The target was a RICIN domain-containing protein from Streptosporangium.

Target sequence: MLGKIIRTALAGLIMATTLSAITTTPAQATAAYRHFKSTWANRCLSVQGGSTSNGAFVVEWGCNTTPEQKWYWSGQNIVNAKSGKCLTSDSLSRAVIWDCHDWEAPEQDWWLSSRGPQGSGEWAVVNYKTGRLLGVSLSGPTRVALYKTEVDPEGSLTTWDIYAVA

Starting binder: MSEFEEFKKEFLEFADEYIKENGLKVPKKKSEEYLDLMIRKIYNYHKSINPDDLDPEKISKEYINSQLLLSQ

A model of the two together, with the target as the first chain:
């Protein structure tokens, strides 16, 4: 019984490196850029005004080829290609970009949970600090919010098509 | 042992077995405290969306598979 508890420390290591370890040669910083396209709005996760500043709001915007709509994984971080900054839940649970911390910062760590049929490419994007889901807002200037699961029980506002882009 | 503690134990056990069976490489280590936080959030999330199908083997494999897919 207790012998398997010692083995559990190994599983903790896998959560830190899923981006770099398994499908390619060791990390040569070859990021696969992604769009995060809302299945509700058919628009892409972007940064307001193309800003690179800490605290800039993450928004939904018409999908295009600009780098502020391109994101890549670095461990559990979702990193903006234009700024090199991390998707972050701030102290008011708003989605912003902020300098990626080199310490354990769950507000900047995200996981994906499958939405829809196996292999559909549709995901919930969930914040490790709060358990809230990235979603589109039906109101407000940014049109992005972080939802508690009970606010969007059908997942209509919190489902993302995540796909590779150049 | 609480429901969460039992889930965490099994989640990690199945994840470890799945990693070994597929020859996956294990990268940067997280602290035990951070690992507990991460698994607790995963547990609470799945409990909220599907409380009657809280299966640590299924959930751990889906989590690992999603991370592998995104690392491509």
């Amino acid at each position: 019984m207790l012998g398997k508890i010692i083995r559990t420390a190994l599983a903790g290591l896998i959560m830190a490196t899923t981006l770099s370890a398994i499908t390619t040669t060791p990390a040569q910083a070859t990021a696969a850029y992604r769009h995060f396209k809302s299945t509700w709005a058919n628009r892409c996760l972007s940064v307001q005004g193309g800003s690179t500043s800490n605290g800039a709001f993450v928004v939904e915007w018409g999908c295009n080829t600009t780098p502020e709509q391109k994101w890549y994984w670095s461990g559990q971080n979702i990193v903006n290609a234009k700024s090199g900054k991390c998707l972050t839940s701030d102290s008011l649970s708003r989605a912003v970009i902020w300098d990626c911390h080199d310490w354990e910062a769950p507000e900047q760590d995200w996981w994906l949970s499958s939405r829809g049929p196996q292999g559909s490419g549709e995901w919930a994007v969930v914040n490790y600090k709060t358990g809230r889901l990235l979603g589109v807002s039906l109101s407000g200037p940014t049109r992005v919010a972080l939802y508690k699961t009970e606010v969007d029980p059908e997942g209509s506002l919190t489902t993302w098509d995540i796909y590779a882009v150049a | 042992m609480s429901e969460f503690e039992e889930f965490k134990k099994e989640f990690l056990e199945f994840a470890d077995e799945y990693i070994k069976e597929n020859g996956l490489k294990v990268p940067k280590k997280k602290s035990e405290e951070y690992l507990d936080l991460m698994i607790r959030k995963i547990y609470n999330y799945h409990k909220s969306i599907n409380p009657d199908d809280l299966d640590p083997e299924k959930i751990s494999k889906e989590y690992i598979n999603s991370q592998l897919l995104l690392s491509q």

All structures and binding effects here are model predictions, not experimental findings.

The first mutant changed the binder's Glu13 to Pro and Lys41 to Pro. Versus the starting design, it was predicted to bind far more weakly. Glu13, in helix 1, had made no steady contact, but Lys41, in helix 2, had rested on target Trp111 and Tyr128 and hydrogen-bonded to the Lys129 backbone. No reliable pose emerged, perhaps because proline disrupts helices.

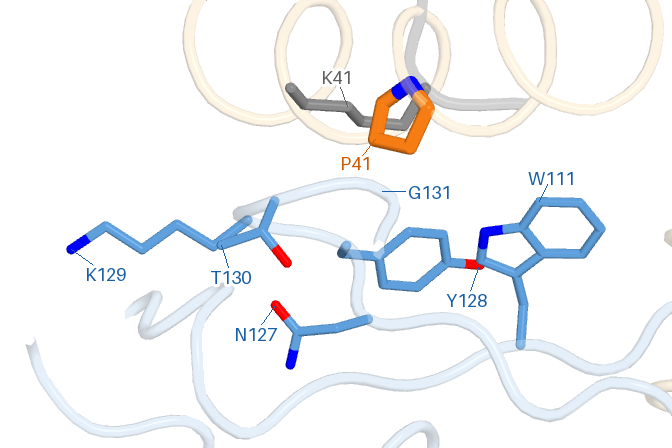
Lys41 to Pro near target Trp111, Tyr128 and Lys129, with the old side chain gray, the new one orange and target residues blue. Dashes in these pictures mark polar contacts in a single prediction; some don't hold up in repeat predictions, and the text doesn't count them.

The mutant with Leu35 to Thr and Leu70 to Met was a much stronger predicted binder and became the incumbent. In helix 2, Thr35 lost leucine's faint contact with target Gly12. In helix 3, Met70 kept leucine's packing against target Trp73 and Leu112 and added Gln76, plausibly through its longer, flexible chain. The pose also shifted, and neither substitution could be credited alone.

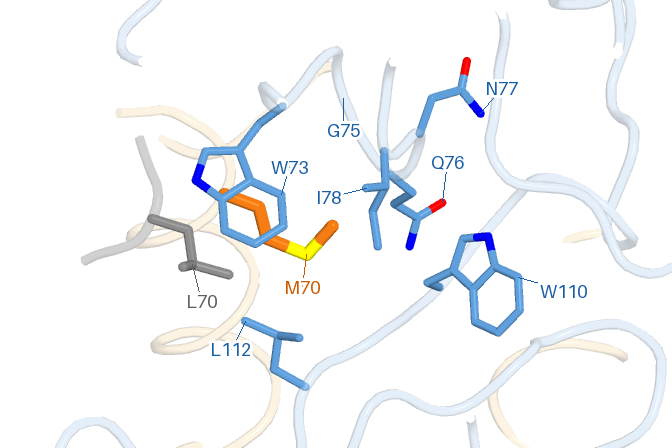
Leu70 to Met near target Trp73, Gln76 and Leu112.

The computed verdict on Ser66 to Tyr was greatly reduced binding. This helix 3 serine had hydrogen-bonded to the backbone of target Leu112. Tyrosine lay against target Trp111, Leu112 and Trp123 but lost that bond, and the binder shifted, shedding contacts at its own Ile49, Glu62 and Leu69. The ring was probably too bulky.

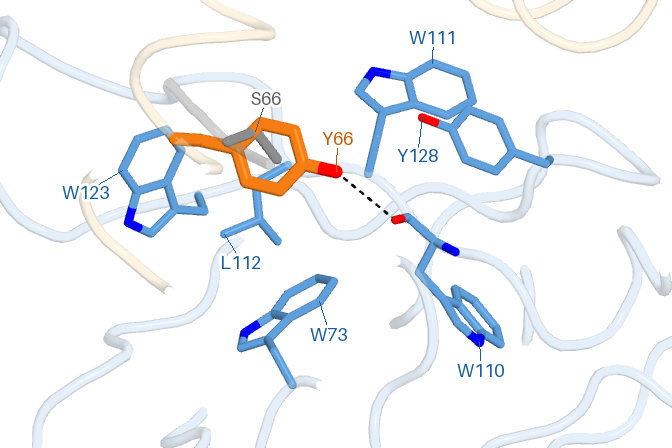
Ser66 to Tyr near target Trp111, Leu112 and Trp123, with the old binder laid onto the new pose.

Two substitutions were made in helix 3: Glu62 to Tyr and Ser66 to Glu. The predicted outcome was a steep decline. Tyr62 traded glutamate's hydrogen bond to target Ser113 for one to the Leu112 backbone, while Glu66 kept serine's contacts. Binder Ile49 and Leu69 lost their packing, suggesting that the larger side chains held the surfaces apart.

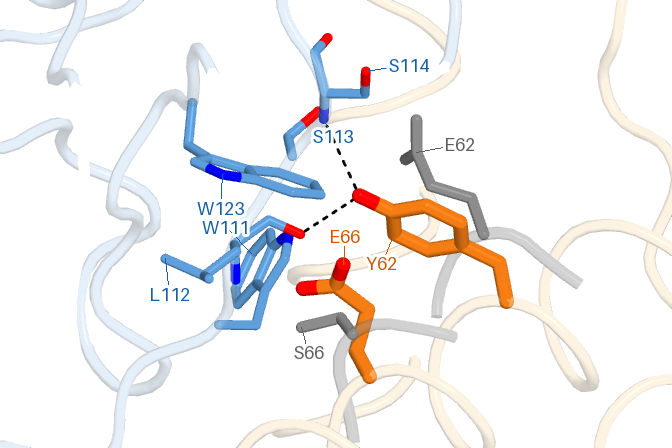
Glu62 to Tyr and Ser66 to Glu near target Leu112, Ser113 and Ser114.

With Lys41 to Asp, the binder's modelled hold loosened sharply. Lysine had lain along target Trp111 and Lys129 and bonded to the latter's backbone, whereas aspartate only grazed the site. Being short and negative, it presumably could replace neither lysine's hydrocarbon stretch nor its hydrogen-bond donor.

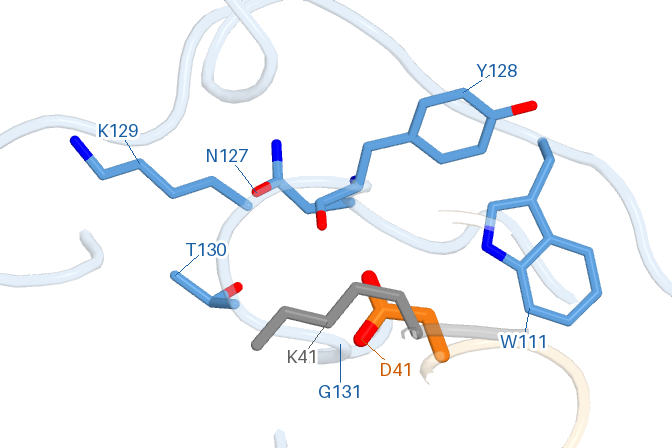
Lys41 to Asp near target Trp111, Tyr128 and Lys129.

Versus the incumbent, the mutant with Ser31 to Asn and Glu62 to Gln was predicted to be much the weaker binder. Ser31, in the loop before helix 2, had hydrogen-bonded to target Glu104 through both backbone and side chain, but asparagine hardly reached it. Gln62 lost glutamate's bonds to target Ser113 and Ser114. Either loss could have been responsible.

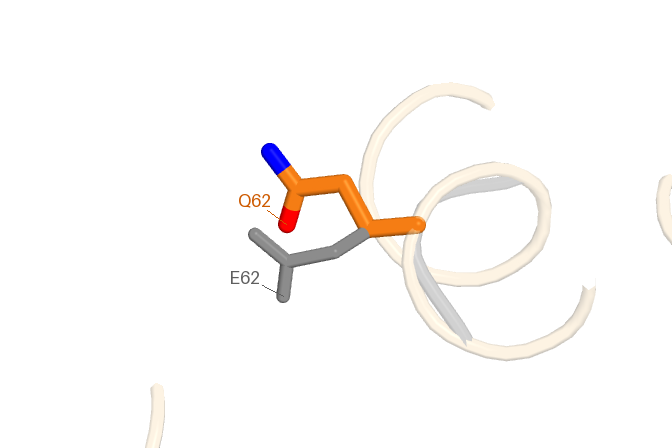
Glu62 to Gln, with the old binder laid onto the new pose and no target residue close enough to draw.

The mutant with Ser48 to Gly and Glu62 to Asp was essentially no different from the incumbent in predicted binding. Gly48, in helix 2, gave up a hydrogen bond to target Thr149. Asp62 lost target Ser113 but bonded twice to Ser114, hinting that either acidic side chain could serve there.

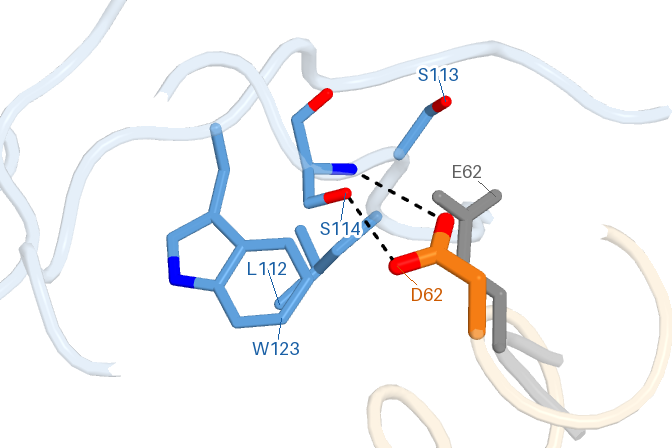
Glu62 to Asp near target Ser113 and Ser114.

The computed verdict on Lys30 to Pro with Tyr34 to Lys was much poorer binding. Lys30, in the loop, had only brushed the target. Tyr34, in helix 2, had packed against target Glu104 and Pro106 and hydrogen-bonded to Asp109. Neither replacement made steady contact, so a positive charge apparently could not stand in for the ring, although proline may also have distorted the loop.

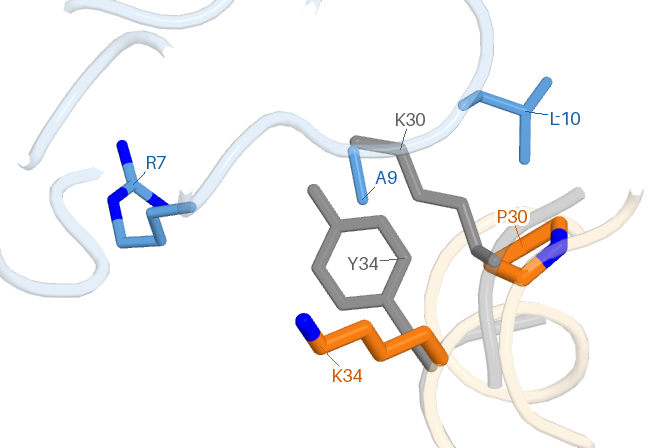
Tyr34 to Lys and Lys30 to Pro with target Arg7, Ala9 and Leu10, the old binder laid onto the new pose.

The next mutant carried Tyr34 to Thr and Gln67 to Asn. The predicted outcome was a large decline. Gln67, in helix 3, had touched target Gln76, and Tyr34 had reached Glu104, Pro106 and Asp109, a span too wide for threonine. The mutant could not be placed with confidence, leaving the cause uncertain.

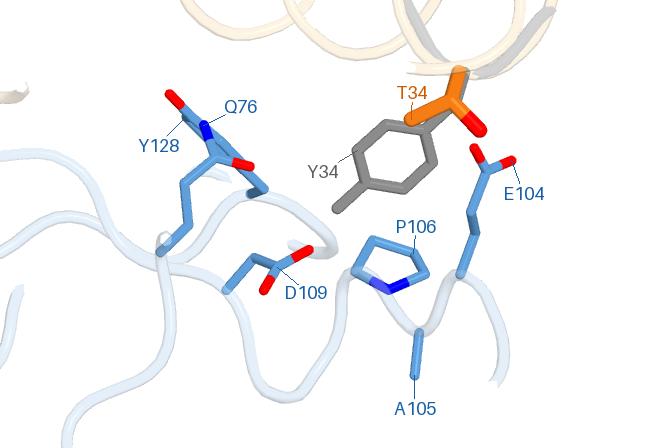
Tyr34 to Thr near target Glu104, Pro106 and Asp109, with the mutant laid onto the earlier design's pose.

With Ile42 to Val and Met70 to Ala, the predicted hold loosened. Val42, in helix 2, kept target Trp111 but lost Tyr128, while Ala70 kept target Trp73 but lost Gln76 and Leu112. Both smaller side chains probably left hydrophobic surface less well covered.

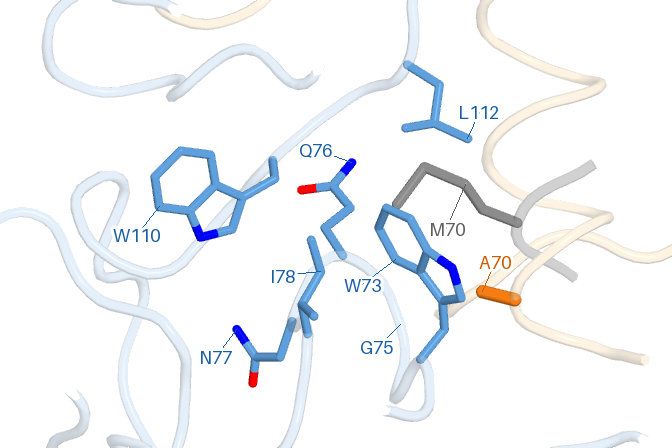
Met70 to Ala near target Trp73, Gln76 and Leu112.

Versus the incumbent, the mutant with Gln67 to Asn and Leu69 to Ile was probably the weaker binder in the model. The pose shifted, and position 67 moved from target Gln76 to Trp111. Leu69, in helix 3, had packed against target Leu112 and Trp123 and bonded through its backbone to Trp73. Isoleucine kept none of this, perhaps because it branches closer to the backbone.

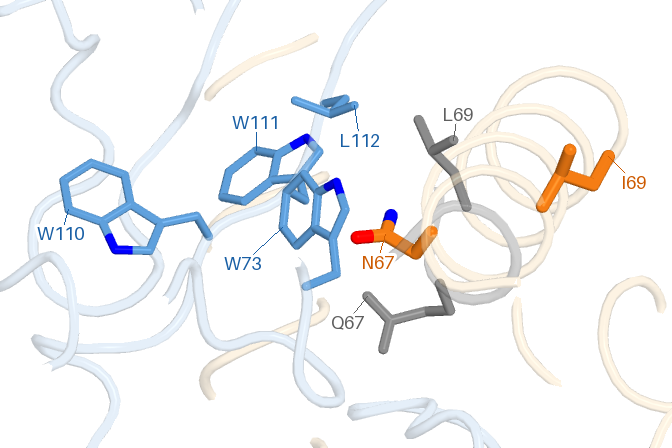
Leu69 to Ile and Gln67 to Asn near target Trp73, Trp111 and Leu112, with the old binder laid onto the new pose.

The Lys30 to Tyr mutant was a stronger predicted binder and became the incumbent. Where lysine had skimmed target Gln76, Glu104 and Asp109, tyrosine packed against Gln76 and hydrogen-bonded to it. Binder Gln67 also gained a bond to that residue. A rigid ring with a polar tip seemed to suit the glutamine better than a mobile lysine did.

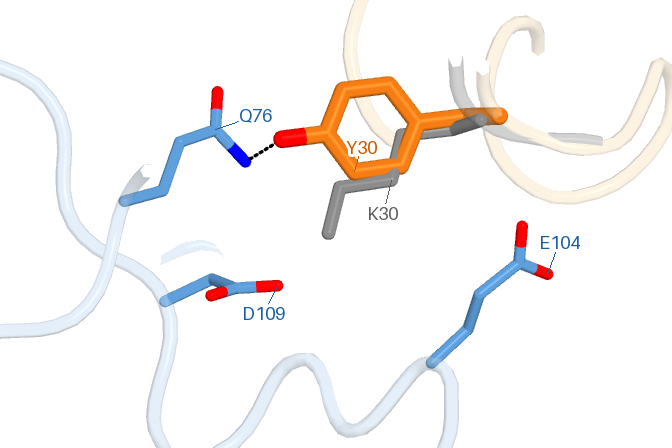
Lys30 to Tyr near target Gln76, Glu104 and Asp109.

The computed verdict on Pro27 to Val with Gln67 to Asn was improved binding, and both were carried forward. Pro27, in the binder's strand, had lacked steady contact. Valine, which favors strands and has the backbone NH that proline lacks, paired backbone to backbone with target Ala21 and packed against Ala21 and Thr23. Asn67 left target Gln76 to bond with the Ile22 backbone. The pose shifted, bringing helix 1 against target Ala16, Thr17 and Leu19 and ending binder Tyr30's packing on Gln76. Asn67 had appeared in two poorer mutants, so valine seemed the likelier cause, though it was never tested alone.

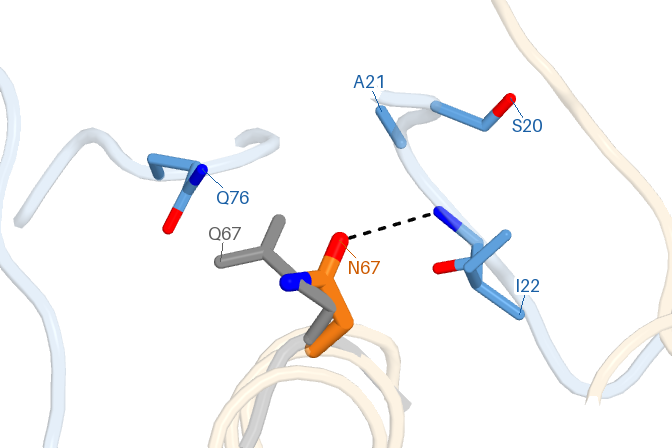
Gln67 to Asn near target Ala21, Ile22 and Gln76, with the old binder laid onto the new pose.

One substitution was made in the strand: Lys25 to Arg. The predicted outcome was no appreciable change. Arginine lost contact with target Thr25 but kept the packing and backbone hydrogen bond with Thr23, a bond that needs no particular side chain.

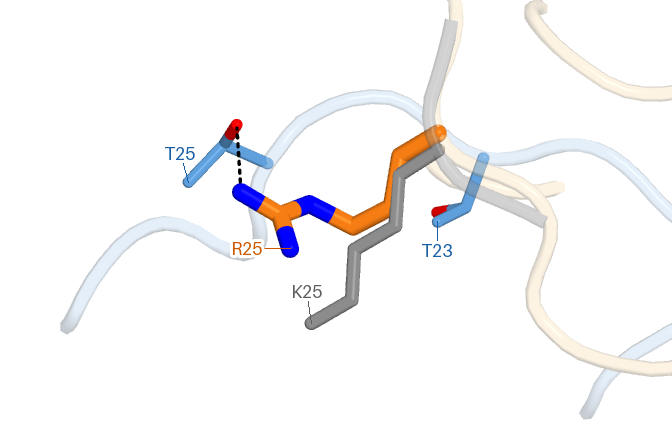
Lys25 to Arg near target Thr23 and Thr25.

With Lys25 to Arg and Lys29 to Ala, the modelled hold was about the same. Arg25 again paired with target Thr23, now touching Pro26 in place of Thr25. At strand position 29, lysine and alanine alike only grazed target Thr18, Leu19 and Ser20, so there was probably little to lose.

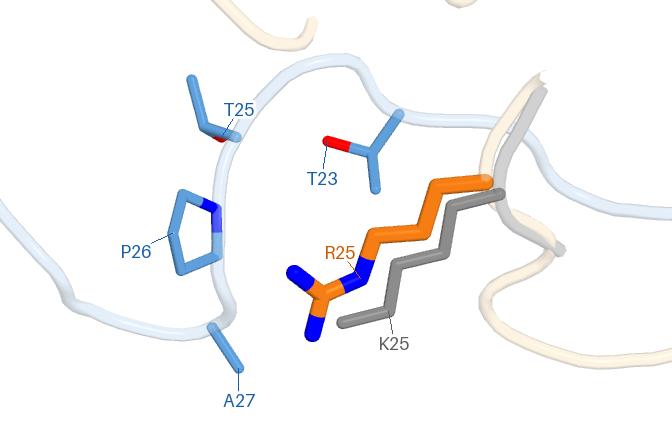
Lys25 to Arg near target Thr23, Thr25 and Pro26.

Versus the incumbent, the mutant with Glu32 to Asp and Ile42 to Leu was predicted to bind about equally well. At position 32 in helix 2, either acid lay at the fringe of target Thr17 and Thr18. Leu42 kept contact with both target Trp111 and Tyr128, as the smaller valine had not.

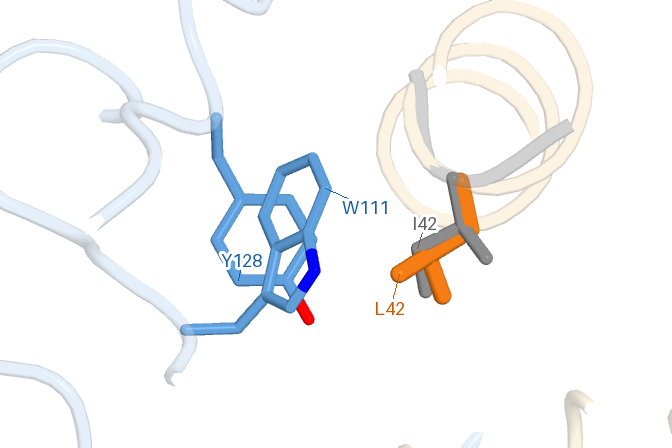
Ile42 to Leu near target Trp111 and Tyr128.

The Val27 to Leu mutant was much like the incumbent in predicted binding. Leucine preserved the backbone bond to target Ala21 and the packing against Ala21 and Thr23, suggesting that strand pairing mattered more than the exact aliphatic shape.

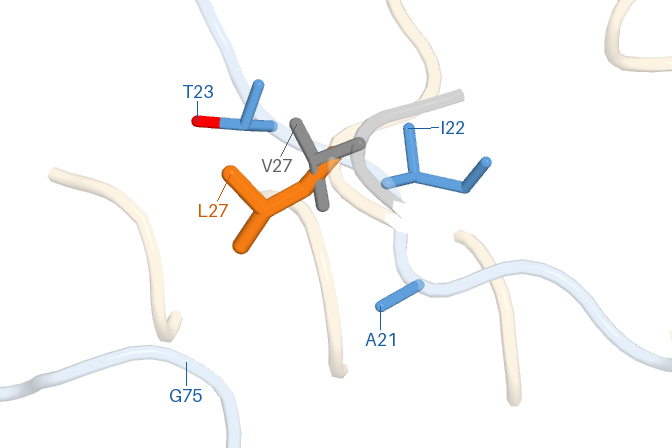
Val27 to Leu near target Ala21 and Thr23.

The best design overall carried Pro27 to Val, Lys30 to Tyr, Leu35 to Thr, Gln67 to Asn and Leu70 to Met. It was predicted, with a confidently modelled interface, to bind far better than the starting design.

Final binder: MSEFEEFKKEFLEFADEYIKENGLKVVKKYSEEYTDLMIRKIYNYHKSINPDDLDPEKISKEYINSNLLMSQ

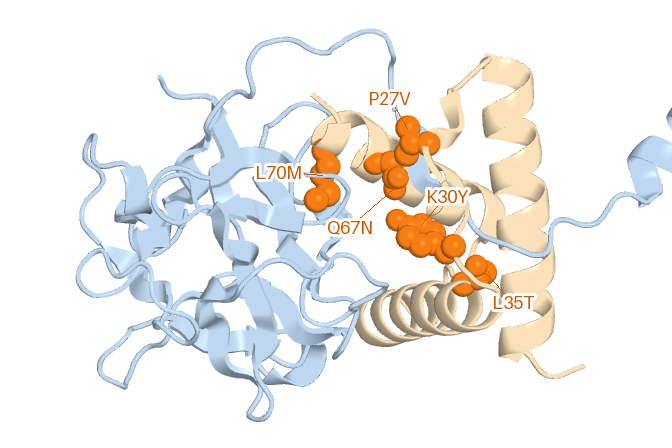
The final complex, with the target pale blue, the binder pale orange and side chains that differ from the start as orange spheres.

The predictions favored a binder that covered the target's Trp111 and Tyr128 with a long lysine at position 41 and isoleucine or leucine at 42, alongside Tyr45, which was never varied. They favored Leu69 and Met70 against target Trp73, Leu112 and Trp123, a small serine at 66 for the Leu112 backbone, and an acid at 62 for Ser113 and Ser114. Binder Ser31 and Tyr34 appeared to suit the target's Glu104 to Asp109 loop. Along target Leu19 to Thr23, the favored design offered a pairing strand with valine or leucine at 27, followed by Tyr30, while binder positions 25, 29 and 32 tolerated the changes tried. The predictions argued against helical prolines, aspartate at 41, bulk at 66, loss of the Tyr34 ring and smaller side chains at 42 and 70, although most of these were seen only in double mutants.